# Fitting a minibinder to an Acidithiobacillus isochorismatase hydrolase

How does a small protein grip a surface where acidic side chains lie beside hydrophobic ones? This site on an Acidithiobacillus isochorismatase hydrolase poses that problem, since covering nonpolar groups can also strip water from nearby charges.

Target sequence: MSQRNGLVVIDLQFGFSPDAGLVESIRDVARDYAVVVATRFCSLPDSLFRLRLGDGHDGGAIIDVGHSLIVDKPGYGLDQTAITALREFDVDEWGLVGSRTGACIMACAFSLWDAGIPFHVLHELCAVENGSLRDATEMILQRQFGQ

Starting 80-residue minibinder: MTSLFRWYRRNYHYPAESRPLVRRIEREYERAYRRFRRAARYGLSDYDRARSDFYAAIRRARRAFRAVRAGDYAGARRLL

Predicted structure:
């Protein structure tokens, strides 16, 4: 019996200007998943994102990747509302793709781990600001989760 | 082996006779990935091309794996 996989597409939003090739590759790979959920990053007004990093941390509209649900993500990781939403699907394991490897992807991986939700990271489909952050994130995820 | 290919191999059955072709798809894809990673890591002048080629390689590899799953080995080879 085949495993039923869901895909969480993290913060793939027009305001973050993700690479078109990445977007198309995520769209293609998403067709191989039974369920696709997209997160929409928009920080809260009094958050450290707003106070320390400015308004550039609101990604705006979600890029369509064939998702059936959008969940809000006001922080780096998945909050309890998002986790509860994912648990409502009949999914055995969730893949993580999107942006950014050294920030939201890593934080969401820890969120799923702590919630006891099986997951895998598709590193090739995760955007990163630079190669050093990708290397560091991959090392951490491999060491902590075998990912 | 990259995380994407681990996932495809876990989630799809590939008959023994297809194994050399599946391995070839993996090697071609991994070559593109390593080139992209190196260009990104060192800020090489071909970064944009390597990135574009890699994302195209993802899409090509997916199509090749699906062709192998469907028994269309000639189609899979044409994509490589």

All structures and shifts in binding here are computed, and none has been checked by experiment. Each variant is compared with the parent sequence, the best design so far, which stays in place until a variant outranks it.

## L4H

Problem: Binder L4, in helix 1, rests against target V29 and L122, and its backbone hydrogen-bonds to target E124. What happens to binding with L4H?

Solution: Predicted binding decreases sharply, and no reliable bound arrangement emerges. Histidine is probably too polar for this hydrophobic patch.

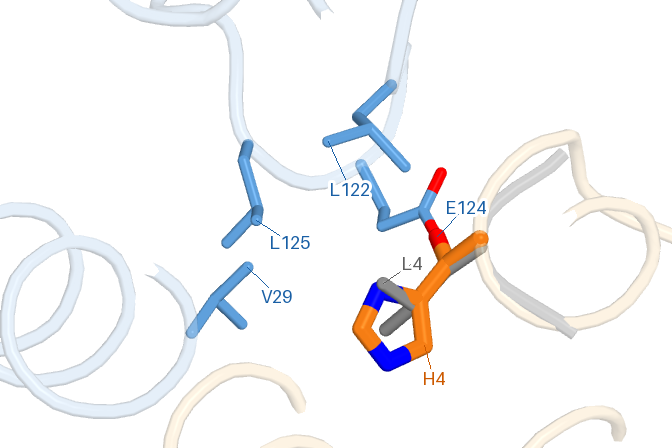
L4H, with the old side chain gray, the new one orange, and target V29, L122, E124 and L125 blue. Only one of the repeated predictions is pictured each time, with dashes for its possible hydrogen bonds; the text goes by what most predictions agree on, which may be fewer bonds.

## L4K and R62Q

Problem: Binder L4 touches the same patch, while R62 in helix 3 contacts target D28 and V29 and salt-bridges D32. Does the L4K/R62Q variant bind more tightly?

Solution: No, it is predicted to bind less tightly. Its placement is uncertain. Burying lysine may be costly, but neither change is tested alone.

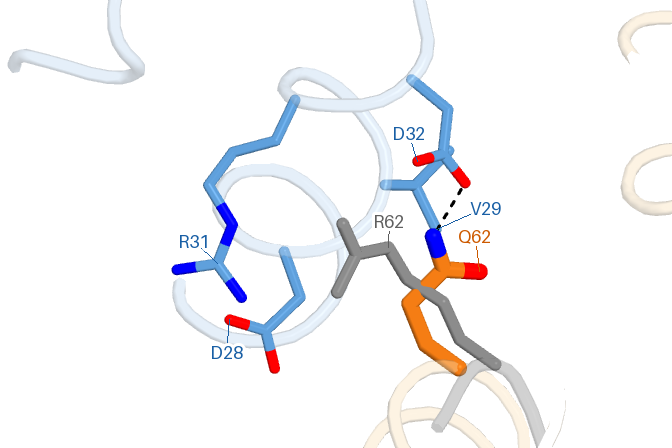
R62Q beside target D28, V29, R31 and D32.

## T2S and I58T

Problem: Binder loop residue T2 touches and hydrogen-bonds to target E124, and I58 in helix 3 meets target S25 and L125. What is the effect of T2S with I58T?

Solution: Negative, by prediction. S2 keeps the hydrogen bond, but T58 loses target L125 and binder L4 loses target V29, suggesting looser hydrophobic packing.

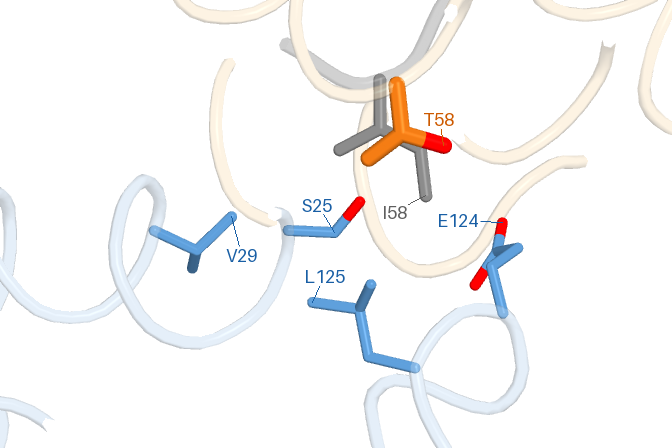
I58T near target S25, V29, E124 and L125.

## R10N

Problem: Binder R10, in helix 1, forms a salt bridge with target E93. What is the verdict on R10N?

Solution: Neutral, with predicted binding about unchanged. N10 has no lasting contact, while binder W7 gains target L122. The bridge appears dispensable.

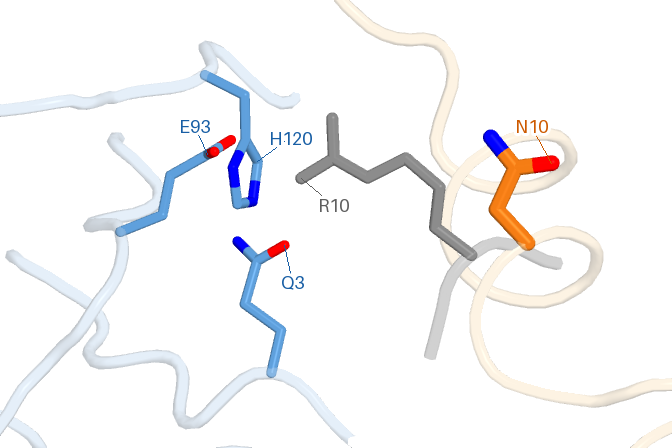
R10N with target Q3, E93 and H120.

## T2S

Problem: Binder T2 both touches and hydrogen-bonds to target E124. How would you characterise T2S alone?

Solution: Neutral: modelled binding is essentially unaltered. Serine loses the packing but retains a hydroxyl and the hydrogen bond. This points to I58T as the likely cause of the earlier loss.

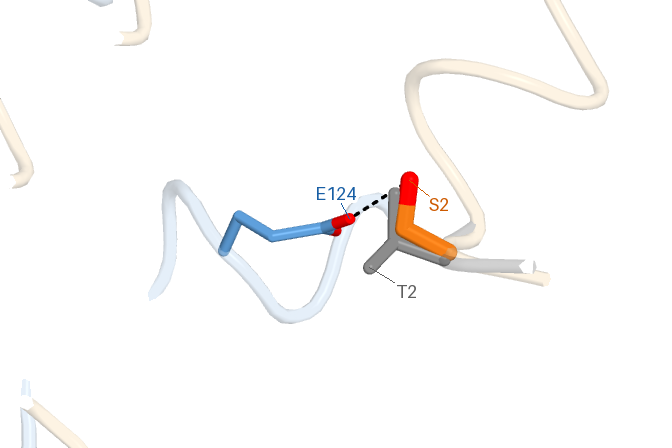
T2S beside target E124.

## R10K and R66K

Problem: Binder R10 pairs with target E93, and R66 in helix 3 with target D32. What happens when both become lysine?

Solution: Predicted binding stays about level. K10 loses its bridge, K66 keeps its own, and binder W7 gains target L122. A positive charge may suffice at position 66.

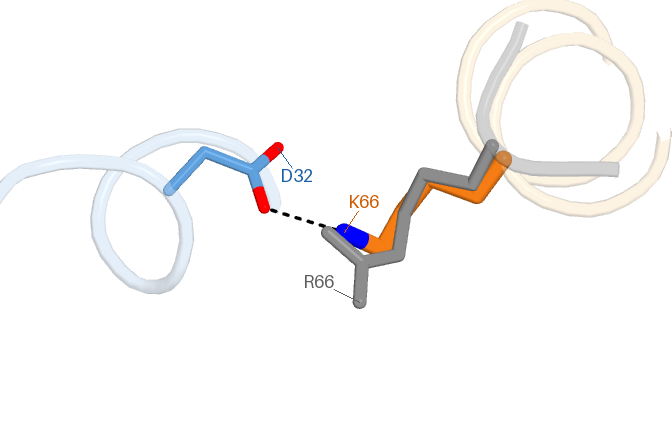
R66K beside target D32.

## W7S and Y55S

Problem: Binder W7, in helix 1, lies against target N5, D32, Y33 and H120. Binder Y55, in helix 3, covers target D19, G21 and L22. Does the W7S/Y55S variant bind more tightly?

Solution: No, weaker binding is expected, with no dependable model of the complex. Serines probably cannot replace the rings' broad surfaces, though each change's share is unknown.

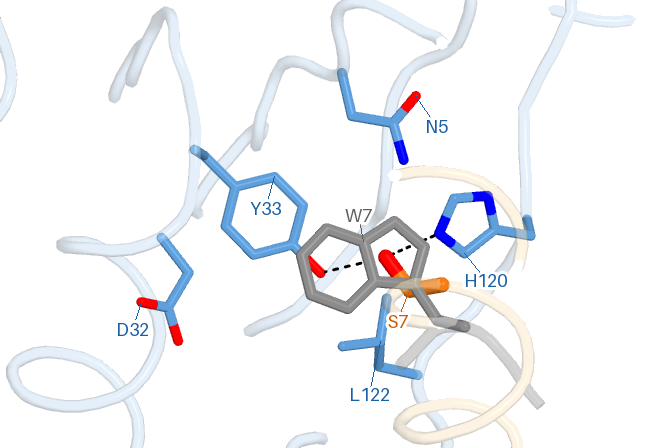
W7S among target N5, D32, Y33, H120 and L122.

## Y55E

Problem: Besides covering target D19, G21 and L22, binder Y55 hydrogen-bonds through its backbone to target S25. What is the effect of Y55E?

Solution: Strongly negative in the prediction, which leaves the docking unresolved. Glutamate removes the ring and may repel target D19.

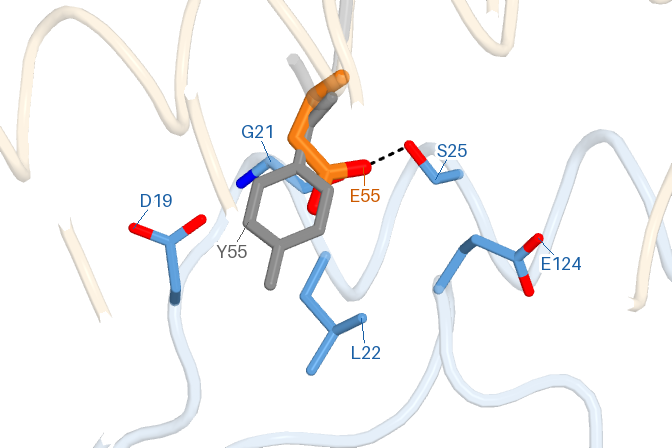
Y55E near target D19, G21, L22 and S25.

## R10V and F36V

Problem: Binder R10 bridges to target E93, while F36 in helix 2 only grazes target R134. What is the verdict on R10V with F36V?

Solution: Unfavourable, with much weaker predicted binding and no trustworthy placement. Position 10 tolerates other changes, casting suspicion on F36V, although valine could destabilise either helix.

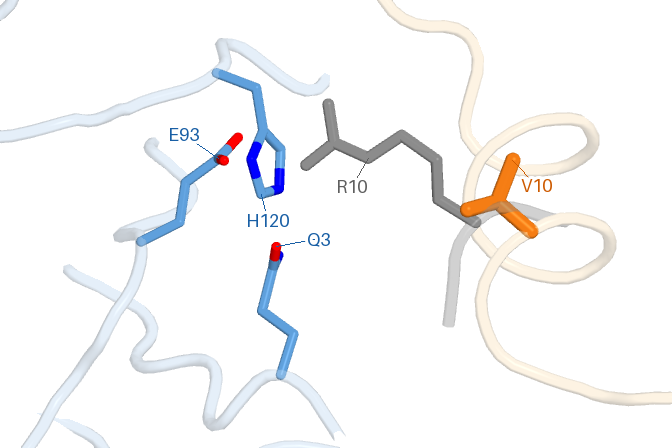
R10V with target Q3, E93 and H120.

## Y55R

Problem: Binder Y55 sits over target G21, L22 and acidic D19. How would you characterise Y55R?

Solution: Unfavourable: computed binding suffers greatly, and the bound geometry is unclear. Both charges fare badly here, suggesting that tyrosine's packing matters more than charge pairing.

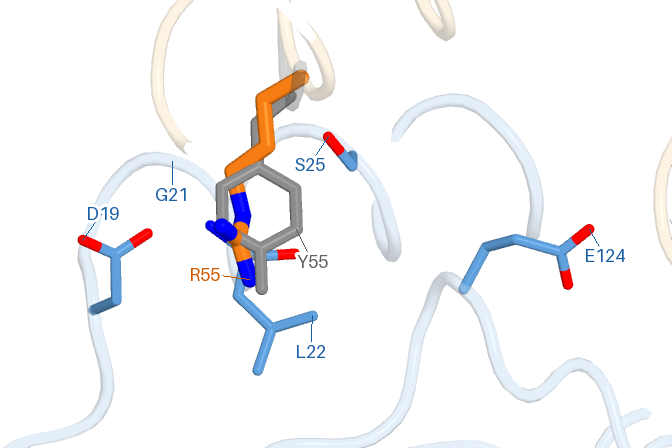
Y55R near target D19, G21, L22 and S25.

## F36I

Problem: Binder F36 makes only glancing contact with target R134. If we introduce F36I, what happens?

Solution: Predicted binding decreases, without a settled complex. The contacts do not explain this; the ring may support the binder's own fold.

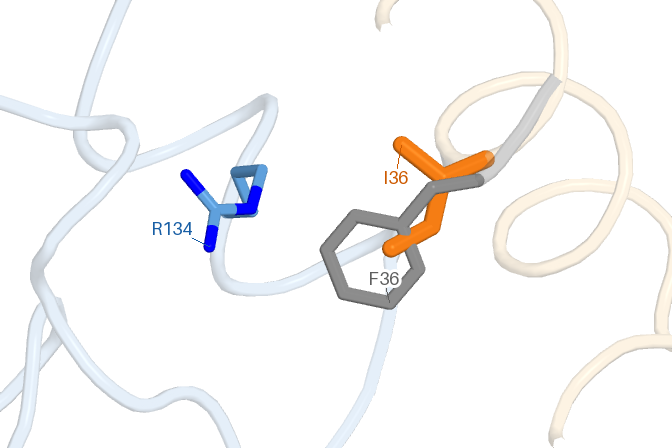
F36I near target R134.

## R10Y and Y29R

Problem: Binder R10 pairs with target E93, and Y29 in helix 2 touches and hydrogen-bonds to target E124. Does the R10Y/Y29R variant bind more tightly?

Solution: No, far less tightly by prediction, and its contacts cannot be assigned reliably. Losing tyrosine's fit against target E124 is a plausible cause, but R10Y may contribute.

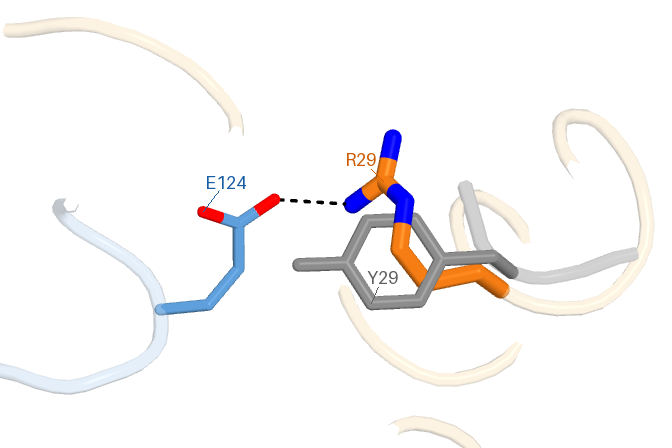
Y29R beside target E124.

## H13K and F54L

Problem: Binder loop residue H13 has no regular target partner, while F54 in helix 3 leans on target E124. What is the effect of H13K with F54L?

Solution: Negative, as computed. Neither new residue holds a target contact, and binder I58 loses target S25. The missing ring may loosen local packing, though F54L is not isolated.

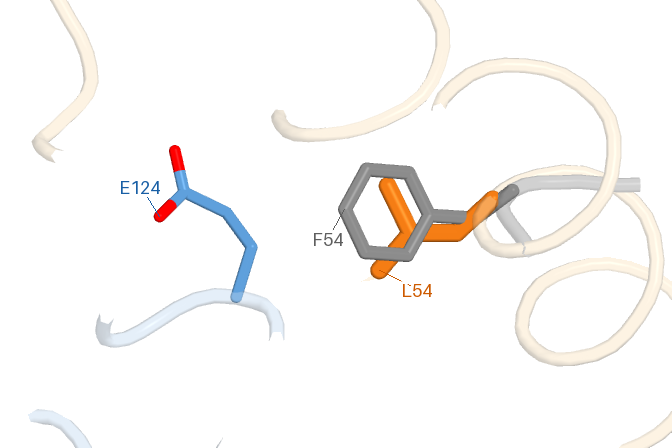
F54L near target E124.

## L4Y and Y33N

Problem: Binder L4 meets target V29 and L122. Binder Y33, in helix 2, touches target E124 and hydrogen-bonds to E138. What is the verdict on L4Y with Y33N?

Solution: Unfavourable, with weaker predicted binding. Y4 keeps the packing but loses the backbone bond to target E124, and N33 merely brushes the target. Binder Y8 also loses its bond to target D32, and binder I58 its contact with target S25. Either change could disturb the fit.

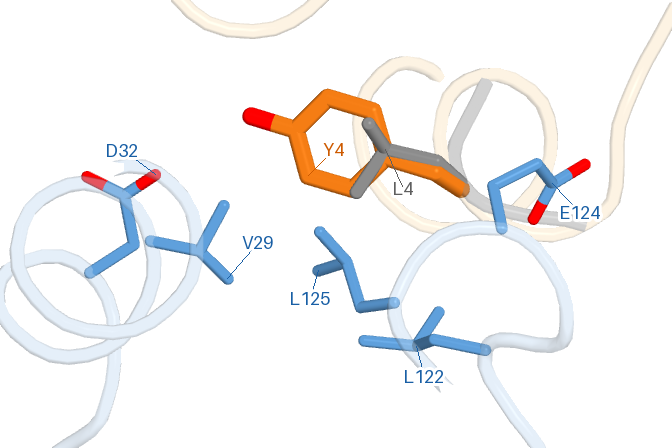
L4Y among target V29, D32, L122, E124 and L125.

## Y12F

Problem: Binder Y12, in a loop, makes no persistent target contact. How would you characterise Y12F?

Solution: Favourable: predicted binding improves greatly, and this variant becomes the parent sequence. F12 settles against target D32, while binder W7 gains a hydrogen bond to target N5 and contact with L122. Removing the hydroxyl may let the ring tuck in with less cost of shedding water.

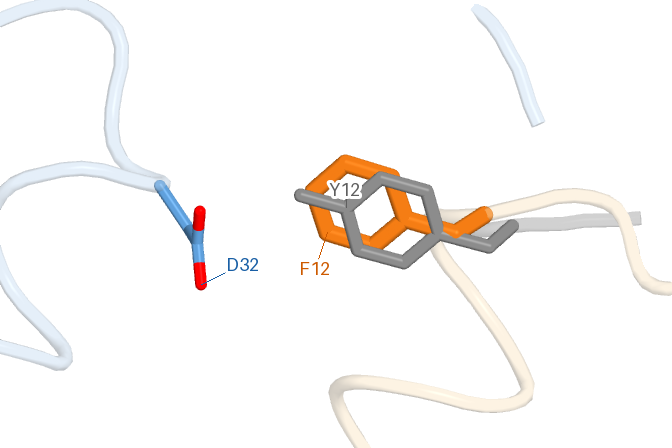
Y12F beside target D32.

## R59N

Problem: Binder R59, in helix 3, lies along target E24, S25 and D28, hydrogen-bonding to S25 and the G21 backbone. What happens with R59N?

Solution: Predicted binding decreases steeply. N59 only hydrogen-bonds to target D28, and binder R69 replaces R62 in bridging target D32. Asparagine seems too short to span this target helix.

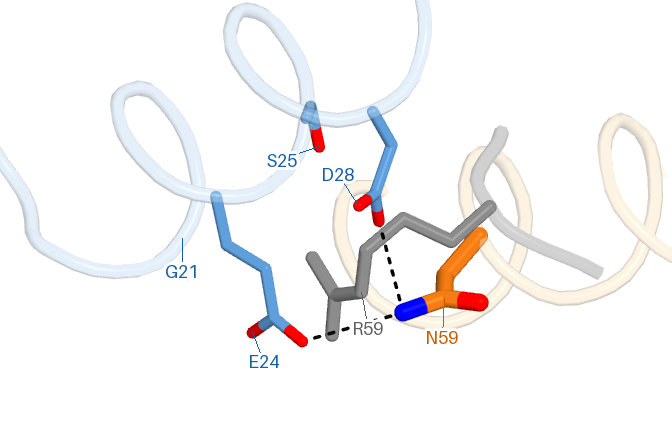
R59N with target G21, E24, S25 and D28.

## R37I

Problem: Binder R37, in helix 2, touches target R134 and salt-bridges D135 and E138. Does the R37I variant bind more tightly?

Solution: No, about as tightly in the model. I37 retains only the contact with target R134, so these bridges probably add little overall.

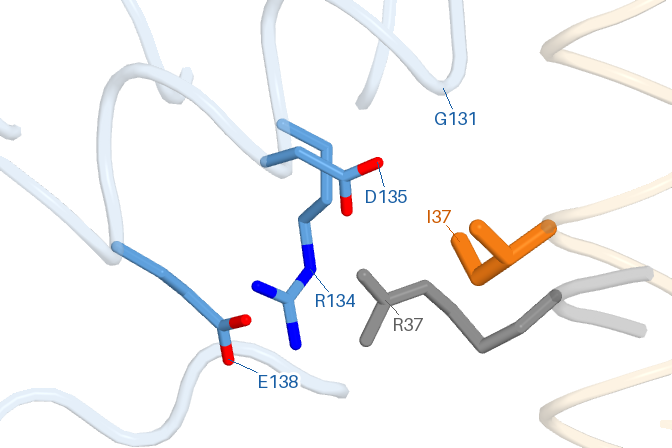
R37I near target G131, R134, D135 and E138.

## F5L and R62V

Problem: Binder F5, in helix 1, has no stable target contact. Binder R62 engages target D28, V29 and D32, close to positively charged R31. What is the effect of F5L with R62V?

Solution: Positive, by prediction, so both join Y12F in the parent sequence. L5 still lacks a partner, V62 touches target D28, and binder R63 and R66 gain polar contacts with that aspartate. This rearrangement may help, although binder R66 now approaches target R31 and neither change can take sole credit.

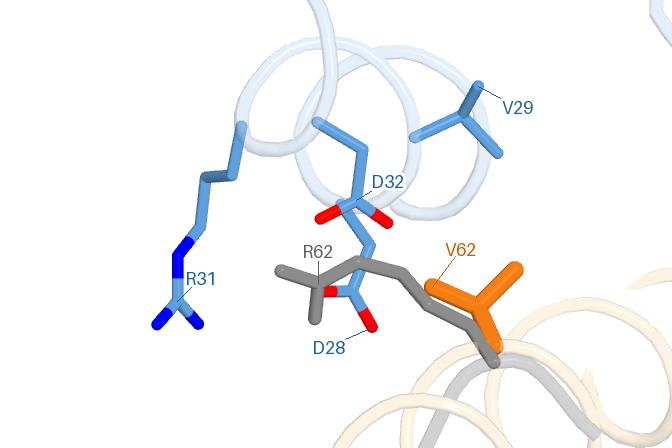
R62V beside target D28, V29, R31 and D32.

## N11L and Y55W

Problem: Binder N11, in helix 1, hydrogen-bonds to target N5, and binder Y55 covers target D19, G21 and L22. What is the verdict on N11L with Y55W?

Solution: Unfavourable, with far weaker predicted binding. W55 still covers target G21 and L22 and hydrogen-bonds to D19. L11 only skims target D32, and target N5 loses its bonds to binder positions 7 and 11. That loss or tryptophan's bulk could be responsible.

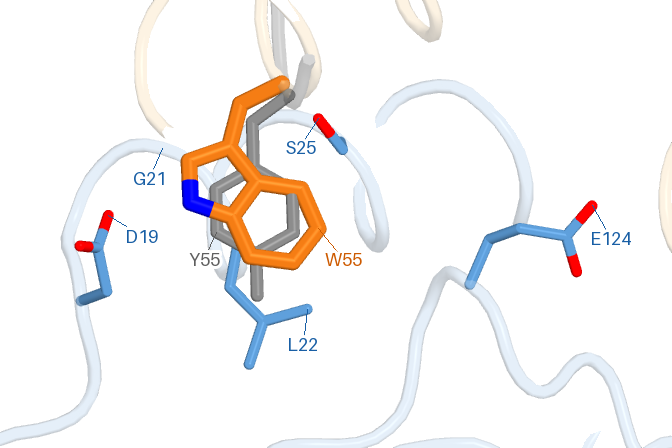
Y55W near target D19, G21, L22 and S25.

## What this target wants from a binder

The best design carries F5L, Y12F and R62V and is predicted to bind far better than the start.

Final sequence: MTSLLRWYRRNFHYPAESRPLVRRIEREYERAYRRFRRAARYGLSDYDRARSDFYAAIRRAVRAFRAVRAGDYAGARRLL

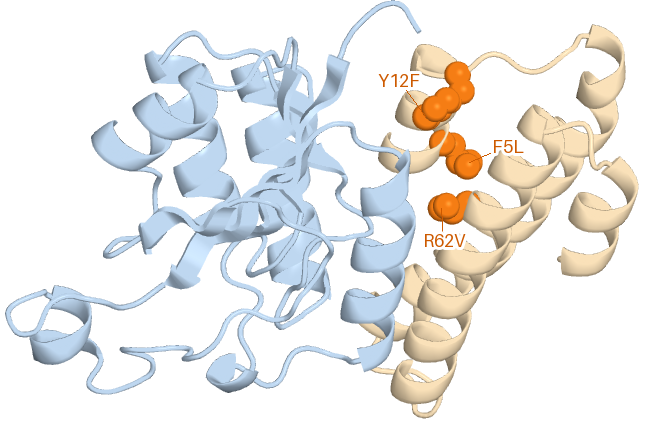
The final complex, with the target pale blue, the binder pale orange, and side chains that differ from the start as orange spheres.

The predictions favour hydrophobic binder residues L4 and I58 against target V29, L122 and L125, tyrosine at binder position 55, phenylalanine at 12, and a long arginine at 59. Binder F36 also seems worth keeping, despite scant contact. With less certainty, paired changes support binder W7 and N11 near target N5, binder aromatics Y29, Y33 and F54 around target E124, and binder L5 together with V62.

The predictions disfavour polar replacements at binder positions 4 and 58, either charge at 55, and a short side chain at 59. Salt bridges from binder positions 10 and 37 appear optional: even on this acidic surface, close fit seems to count for more than opposite charge alone.